# Side-chain swaps in a nanobody against SigE

The target was the ECF RNA polymerase sigma factor SigE from Planctomycetia.

Target sequence: MSEFPETRDSLLVQVQDPANRDAWEMFARIYRPVIVRIARARGLQHADAQDLSQQVLMAVASAIGDWEKRDDSTRFRHWLSRVTKNAILNALMRRPRDQAVGGSSVDELLREAVDRDGATTELIETELRRELYLRAAEMVKVEFRPDSWQAFELSVAGDLTIEQIAAELGKSVGAIYTARSRIMFRLREVISELGEQDP

Starting nanobody, numbered sequentially along the chain: QVKLQESGGGLVQPGGSLRLSCASSVPIGDGFFMGWYRQAPGKQRELVAGIGTFGSTYYADSVKGRFTISRDDAKNTVFLQMNSLTTEDTAVYYCNAKQFNLPEVESYWGQGTQVTVSS

The predicted pose of the binder on its target:
């Protein structure tokens, strides 16, 4: 039997399958905290931020169900990313009067949004990238010894030299470089699997 | 966007204790490496204690056994308990939060709080 390279489907491709509840649950675990953090920073109370996140996720789930080009996983992945960011943008830019009347409908959240200076779009992308790191780190941390992970964190924090880290942890300089390189590679790999694009 | 506010500094006699607090404007329970740094006059700023993304702690040799870093995620606050203080601990103490947005690390600083250990 010949072996073929297997291509891992990204999370964004996996949620296309309505039977893949695990993929949807992971998608929601990534996007809900992002929406909540930005909503809270914009002044929403915690309950309102949670409600907003649920409205966005419901709108995205509805849009996934309506997707007609099922055989183009690359276009689906990019489309889903755009639709999700657009729904978040719309939810955050709603006027207080519109929210007081009963919140946003699915159709209103899926409309094309305009972010004239790009500031809110950039914030959404920044917060998403930070959440992807956190989720990837939770998955990757268990693959490494605790002292290797500590070496990695200290080395990326940037306030100690590699020599200082080696001395503090009782390791060789080479061991610090190896821990950083291996952990960085795994993190980039997992982030790519969870997100829209390769690192 | 992350704002940090230190408190708890002051004047203390050698052998005394102080507890520094650092309040964050955002949740710090996940995704931040939190640190306490100090800078004495004429010296470089140095990391004295850190608490990693998943709760592991680091201490500089000069403070091991005397200082304890901790955090209360419900209050978005990081603490530095400083015991058995000596005059060499006199410095401005800064709270720092690092958020890993690889390949970049974003760093946020408080304004600092003075600790003076003097007879």
């Amino acid at each position: 039997m010949s072996e073929f390279p297997e291509t891992r489907d990204s999370l964004l491709v996996q949620v296309q399958d309505p039977a893949n509840r695990d993929a949807w649950e992971m998608f929601a675990r990534i996007y809900r905290p992002v929406i909540v953090r930005i909503a809270r920073a914009r002044g929403l109370q915690h309950a309102d931020a949670q409600d907003l996140s649920q409205q966005v996720l419901m709108a995205v789930a509805s849009a996934i169900g309506d997707w007609e080009k099922r055989d183009d996983s690359t276009r689906f992945r990019h489309w889903l990313s755009r639709v999700t960011k657009n729904a978040i943008l719309n939810a955050l830019m709603r006027r207080p009067r519109d929210q007081a009347v009963g919140g946003s409908s699915v159709d209103e959240l899926l409309r094309e949004a305009v972010d004239r200076d790009g500031a809110t779009t950039e914030l959404i992308e920044t917060e998403l990238r930070r959440e992807l790191y956190l989720r990837a780190a939770e998955m990757v941390k268990v693959e490494f010894r605790p002292d290797s992970w500590q070496a990695f964190e200290l080395s990326v924090a940037g306030d100690l030299t590699i020599e200082q880290i080696a001395a503090e942890l009782g390791k060789s300089v080479g061991a610090i470089y190896t821990a950083r390189s291996r952990i960085m590679f795994r993190l980039r790999e997992v982030i790519s699997e969870l997100g829209e694009q390769d690192p | 966007q992350v704002k940090l506010q230190e408190s708890g500094g002051g004047l203390v006699q050698p052998g005394g204790s102080l507890r520094l607090s650092c309040a964050s404007s955002v949740p710090i329970g996940d995704g931040f490496f939190m640190g306490w740094y100090r800078q004495a006059p004429g010296k470089q700023r140095e990391l004295v204690a850190g608490i990693g993304t998943f709760g592991s702690t680091y201490y500089a040799d000069s403070v091991k056994g005397r200082f304890t870093i901790s955090r209360d995620d419900a209050k978005n606050t990081v603490f530095l308990q400083m015991n058995s203080l000596t005059t060499e601990d006199t410095a401005v103490y800064y709270c720092n939060a690092k958020q890993f947005n690889l390949p970049e690390v974003e760093s946020y600083w408080g304004q600092g709080t003075q600790v003076t250990v003097s007879s």

All structures and binding effects described here were predicted by computation, not measured in a laboratory.

## 1. G52Y

Binder G52, in CDR2, only grazed target E153. With tyrosine in its place, predicted affinity was essentially unchanged. Y52 packed against target E153 and L154, but binder F33 lost its contact with L154, so the ring may have traded one contact for another. The starting design remained the parent, the best design so far.

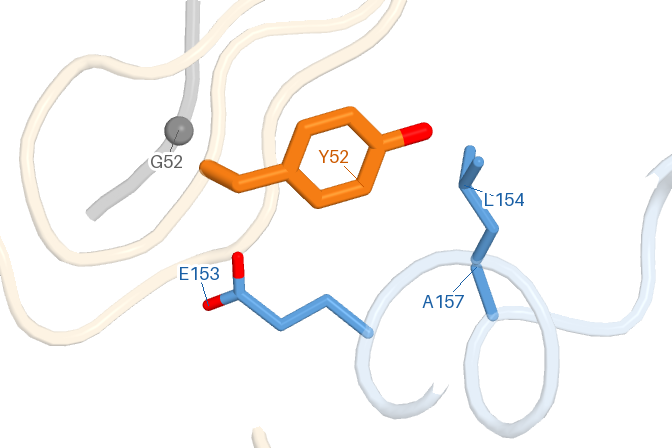
G52Y beside target E153, L154 and A157, with the old side chain gray, the new one orange and target residues blue. In every panel, a dashed line is a polar contact in that particular model; the text counts only contacts that most of the models share.

## 2. D30R and P103F

Binder D30, in CDR1, rested on target L134, while P103, in CDR3, lay at the edge of target R188. The double swap outperformed the parent in silico and replaced it.

R30 kept the L134 contact and formed salt bridges with target E131 and E138, although it also approached the positive R37 and R135. F103 made only glancing contacts, while binder E104 gained a salt bridge to target R129. Reversing a charge beside glutamates was a plausible source of the gain, but this variant could not separate the swaps.

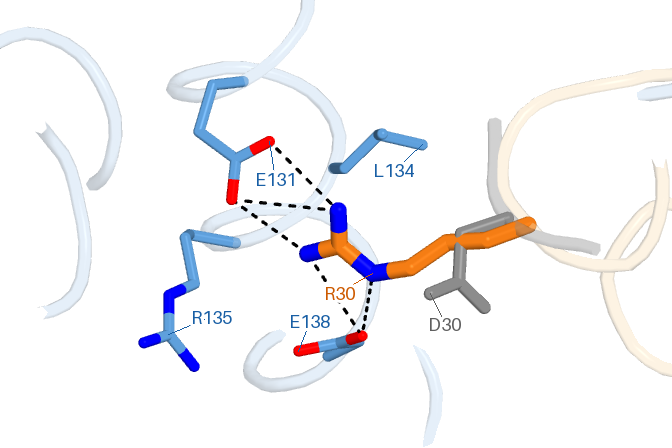
D30R among target E131, L134, R135 and E138.

## 3. L102G

Binder L102, in CDR3, lay against a largely hydrophobic target patch of Y133, M184, L187, R188 and I191. The glycine variant was inferior by the score and was set aside. G102 merely brushed R188 and I191, the binder shifted, and its R30 lost the bridge to target E131. In this parent, nothing seemed to compensate adequately for the lost packing.

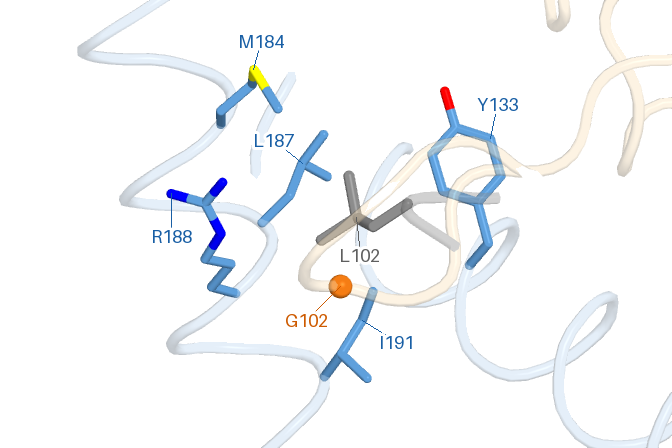
L102G with target Y133, M184, L187, R188 and I191.

## 4. G31S and Y58F

Binder G31, in CDR1, scarcely reached target L134, and Y58, in CDR2, packed against target L154, L160 and E168. The variant was level with the parent by the score, and neither swap was kept. S31 found no stable partner, while F58 retained the tyrosine's contacts, suggesting that the hydroxyl contributed little.

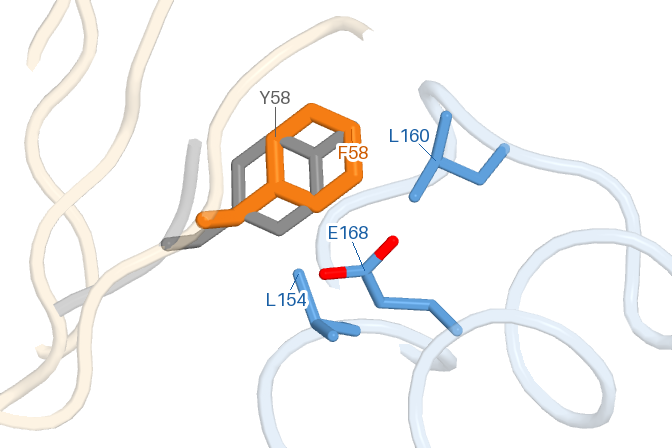
Y58F next to target L154, L160 and E168.

## 5. T53I

Binder T53, in CDR2, made a backbone hydrogen bond with target E153. Isoleucine left predicted affinity about where it had been, and the parent stood. The bond survived, as might be expected of one that did not use the threonine hydroxyl.

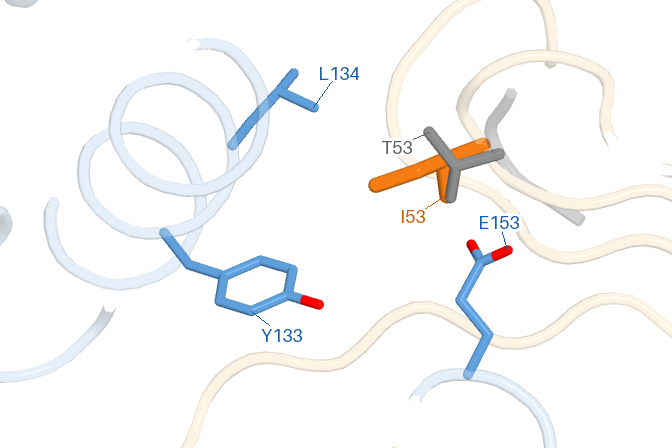
T53I near target Y133, L134 and E153.

## 6. F54K

Binder F54, in CDR2, nestled against target A137, E138, K141 and W149. Predicted affinity was far lower with lysine, and the swap was rejected. No reliable binding arrangement emerged, so new contacts could not be assigned. The ring had probably supplied a broad nonpolar surface that a flexible, charged chain could not replace, especially beside the positive K141.

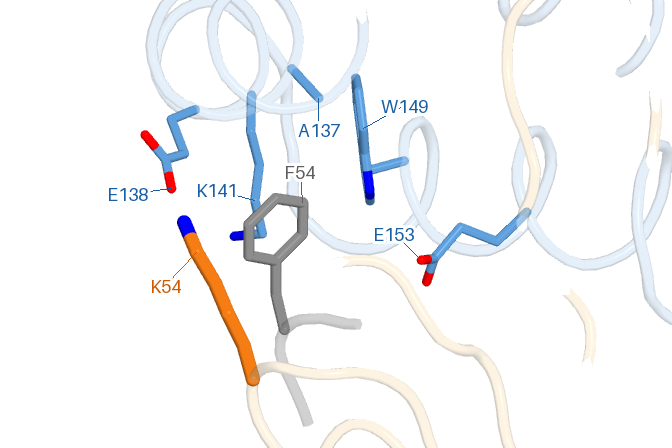
F54K laid onto the parent's pose, with target A137, E138, K141, W149 and E153.

## 7. F33I and L102T

Binder F33, in CDR1, contacted target L154 and A157, and L102 covered the patch around target M184. This variant underperformed in silico and was dropped. The binder shifted, leaving I33 against target E153 and T102 against only R188 and I191. Smaller side chains may have fitted these surfaces less well, but the loss could not be assigned to either swap.

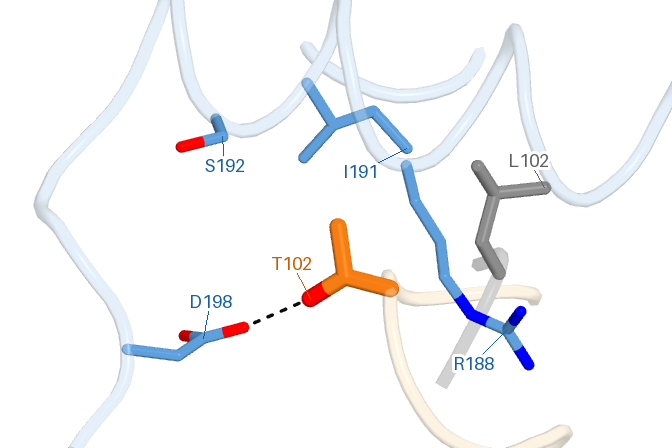
L102T with target R188, I191, S192 and D198, the old binder laid onto the new pose.

## 8. R30N

Binder R30 bridged to target E131 and E138 and packed on L134. Asparagine gave a lower predicted affinity, so arginine stayed. N30 still touched L134 but could form no salt bridges. This single swap suggested that a long, positive side chain was useful here despite the neighboring target arginines.

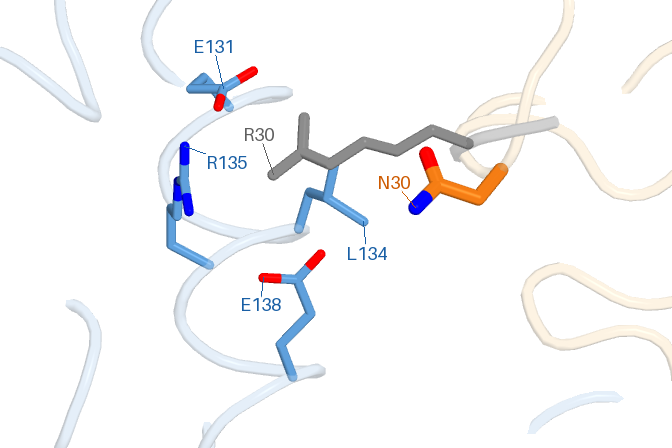
R30N among target E131, L134, R135 and E138.

## 9. T57A

Binder T57, in CDR2, formed a backbone hydrogen bond with target Q150. By the score, the alanine variant was inferior, and it was discarded. A57 preserved that bond, so the local contacts did not explain the decline. The distant bridge from binder E104 to target R129 disappeared, but its link to the swap was unclear.

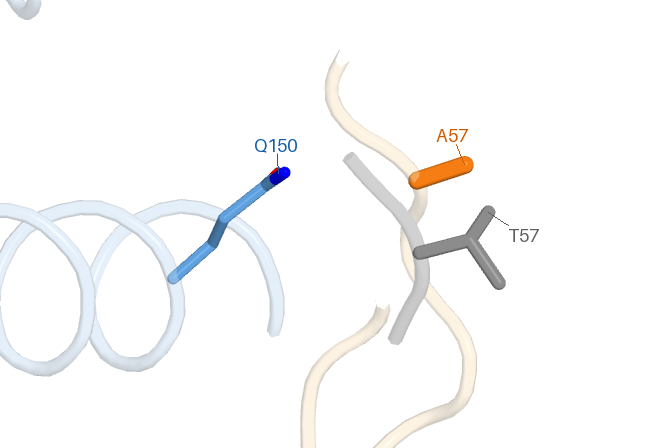
T57A beside target Q150.

## 10. T53S

Binder T53, with its backbone bond to target E153, was next shortened to serine. The variant performed much like the parent in silico and was not adopted. S53 made only slight contact with E153, but binder S56 gained a hydrogen bond to that glutamate, perhaps compensating.

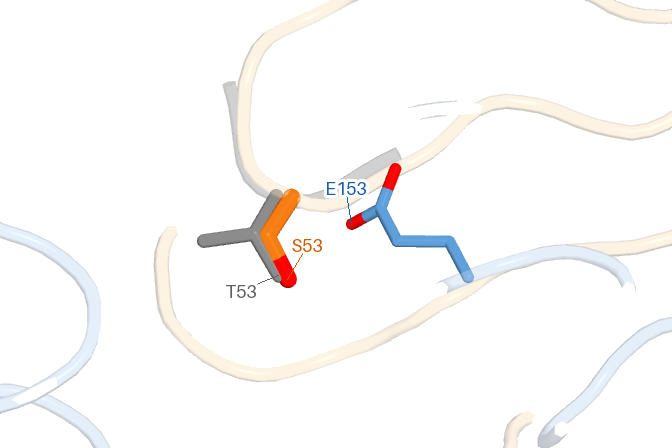
T53S beside target E153.

## 11. F33Y and E106T

Binder F33 packed on target L154 and A157, while E106, in CDR3, formed a salt bridge with target R130. Predicted affinity hardly moved, and the parent was retained. Y33 lay against target E153 instead, and T106 only skimmed R130. Binder E104 also lost its bridge to target R129. Neither bridge appeared essential, though the paired swaps could have offset each other.

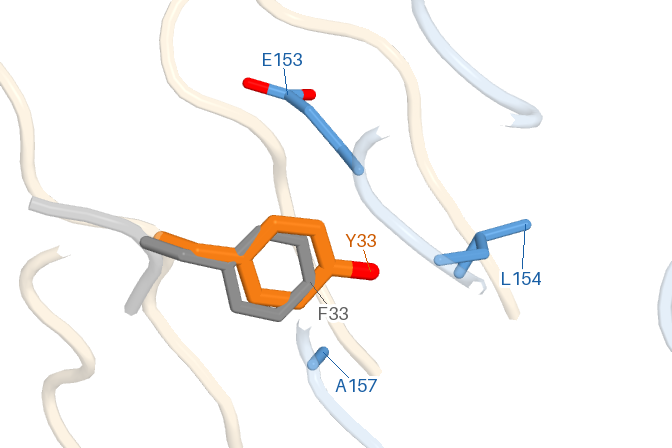
F33Y with target E153, L154 and A157.

## 12. G52R and F100Y

Binder G52 was marginally in contact with target E153, and F100, in CDR3, packed against target Y133 and V156. The variant was far inferior by the score and went no further. Its placement on the target was too uncertain to reveal contacts. Bulk at 52 was an incomplete explanation, since tyrosine had been tolerated there. The arginine's charge, a hydroxyl forced into the nonpolar surroundings of position 100, or both might have been responsible.

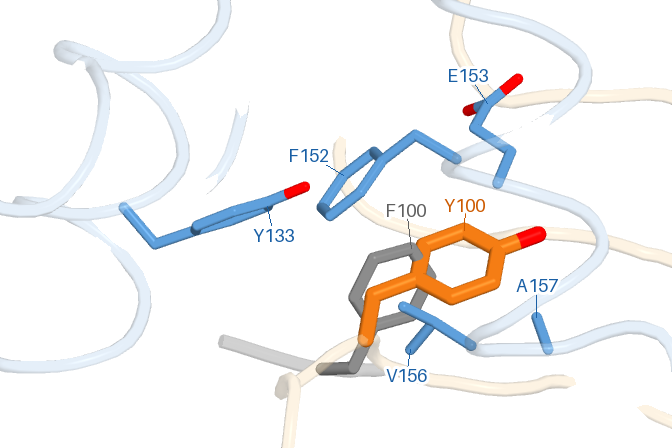
F100Y laid onto the parent's pose, with target Y133, F152, E153, V156 and A157.

## 13. E106D

Binder E106, the partner of target R130, was swapped for the shorter aspartate. The score showed no clear difference, so glutamate remained. D106 held no lasting contact with the target, again suggesting that this salt bridge was dispensable.

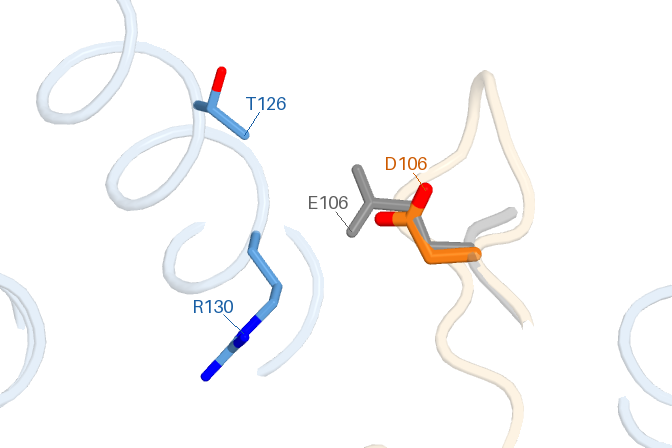
E106D near target T126 and R130.

## 14. N101D

Binder N101, in CDR3, leaned on target Y133. Predicted affinity was higher with aspartate, and this variant became the parent. D101 packed against target R129 and R130 and formed a salt bridge with R129. Because asparagine and aspartate are nearly the same size, the benefit probably came from placing a negative charge beside these arginines.

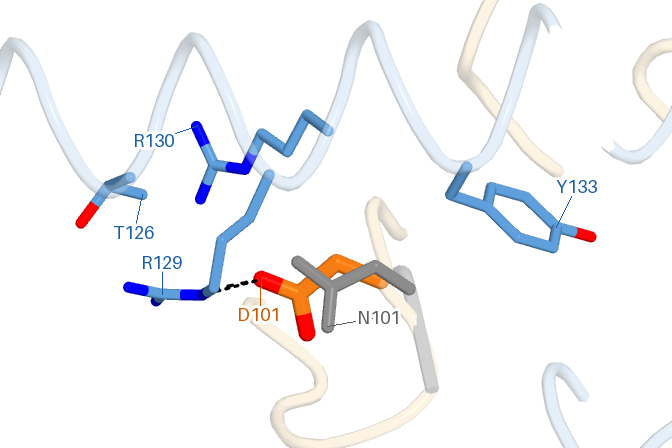
N101D with target T126, R129, R130 and Y133.

## 15. Q99N and D101L

Binder Q99, in CDR3, packed against and hydrogen-bonded to target R130, while D101 touched R130 and bridged to R129. The variant underperformed by a wide margin in silico and was abandoned. Neither N99 nor L101 kept a stable target contact. Shortening one side chain and making the other nonpolar probably released the loop from the arginines, although each swap's share was unknown.

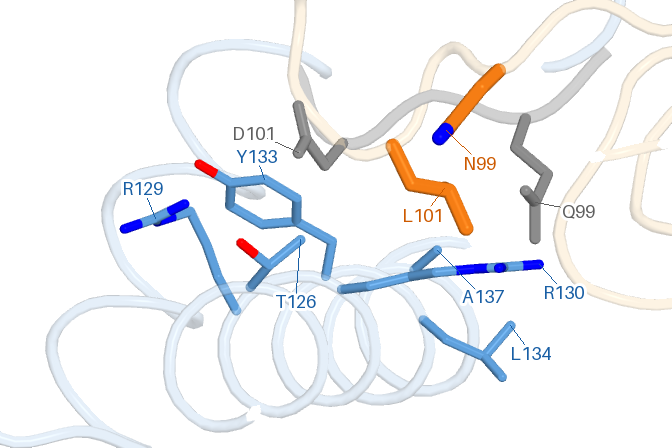
D101L and Q99N with target T126, R129, R130, Y133, L134 and A137.

## 16. L102G

Binder L102, now next to D101, packed on target Y133, M184, L187 and I191. With glycine there, the variant was superior by the score and became the new parent.

G102 made a backbone hydrogen bond with target R188. In CDR1, binder V26, P27 and F32 gained contacts with target A41, R40 and Y133, respectively, while R30 lost its bridge to E131. The same swap had lowered predicted affinity in variant 3, whose parent differed only in having N101. Perhaps D101 secured the loop, letting the flexible glycine reach a useful backbone position without the leucine's support.

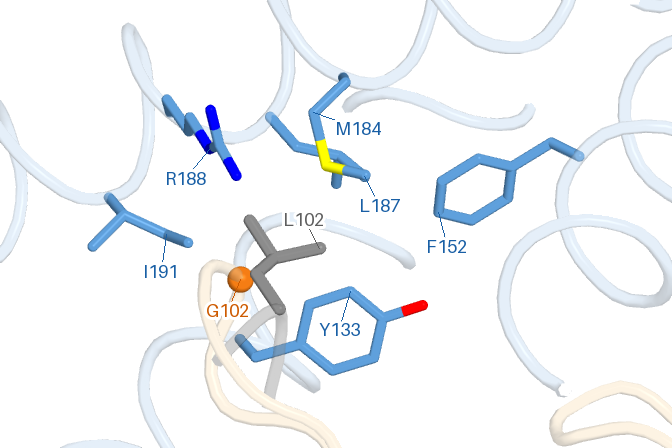
L102G with target Y133, F152, M184, L187, R188 and I191.

## 17. S56D

Binder S56, in CDR2, hydrogen-bonded to target E153. The aspartate variant roughly matched the parent in silico and was not carried forward. D56 formed a salt bridge with target K141 but sat close to the negative E153, so attraction and repulsion may have canceled.

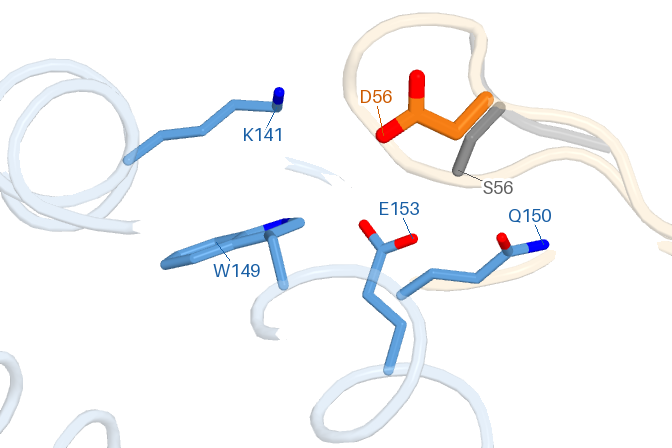
S56D with target K141, W149, Q150 and E153.

## 18. V26I

Binder V26, in CDR1, rested against target A41. Swapping it for isoleucine made little difference to predicted affinity, and valine was kept. I26 touched the same alanine, its extra carbon apparently finding nothing more to cover.

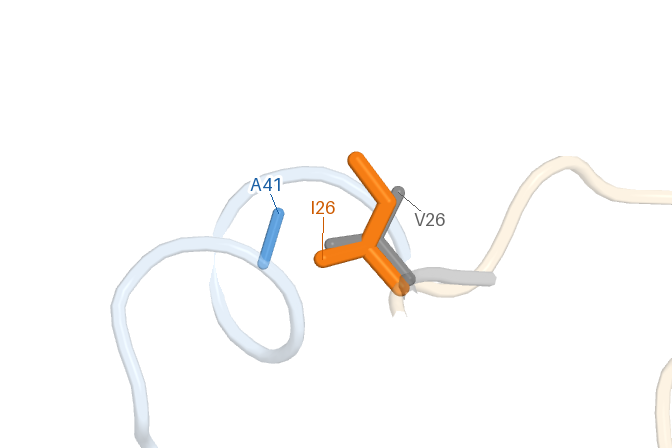
V26I beside target A41.

## The resulting design

The best design was variant 16, carrying D30R, N101D, L102G and P103F. It was far superior to the start by the score, and its interface was modeled with confidence.

Final sequence: QVKLQESGGGLVQPGGSLRLSCASSVPIGRGFFMGWYRQAPGKQRELVAGIGTFGSTYYADSVKGRFTISRDDAKNTVFLQMNSLTTEDTAVYYCNAKQFDGFEVESYWGQGTQVTVSS

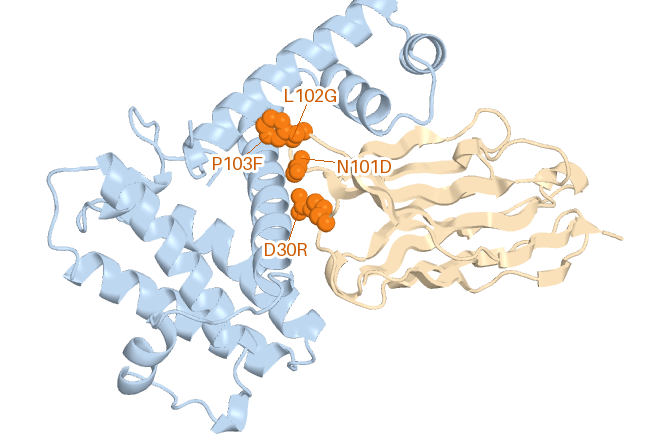
The whole final complex, with the target pale blue, the binder pale orange and side chains that differ from the start as orange spheres.

## What SigE wants from a binder

The predictions favored aromatic packing flanked by well-placed charges. The clearest nonpolar requirement was binder F54, against target A137, E138, K141 and W149. Binder F32, F33, Y58 and F100 covered the adjoining surface around target Y133, L154 and V156, and Y37 and K98 engaged target D159, although these positions were never varied alone.

Among charged and polar residues, the models favored arginine at binder position 30, facing target E138, and aspartate at 101, facing R129, with Q99 retained against R130. Glycine at 102, bonding to target R188, was favored only alongside D101. Threonine was preferred to alanine at 57, for unclear reasons, while positions 26, 53, 56 and 106 tolerated the swaps tried.

The predictions argued against lysine at binder position 54, asparagine at 30, and glycine at 102 without the neighboring aspartate. They also disfavored the pairs F33I with L102T, G52R with F100Y, and Q99N with D101L.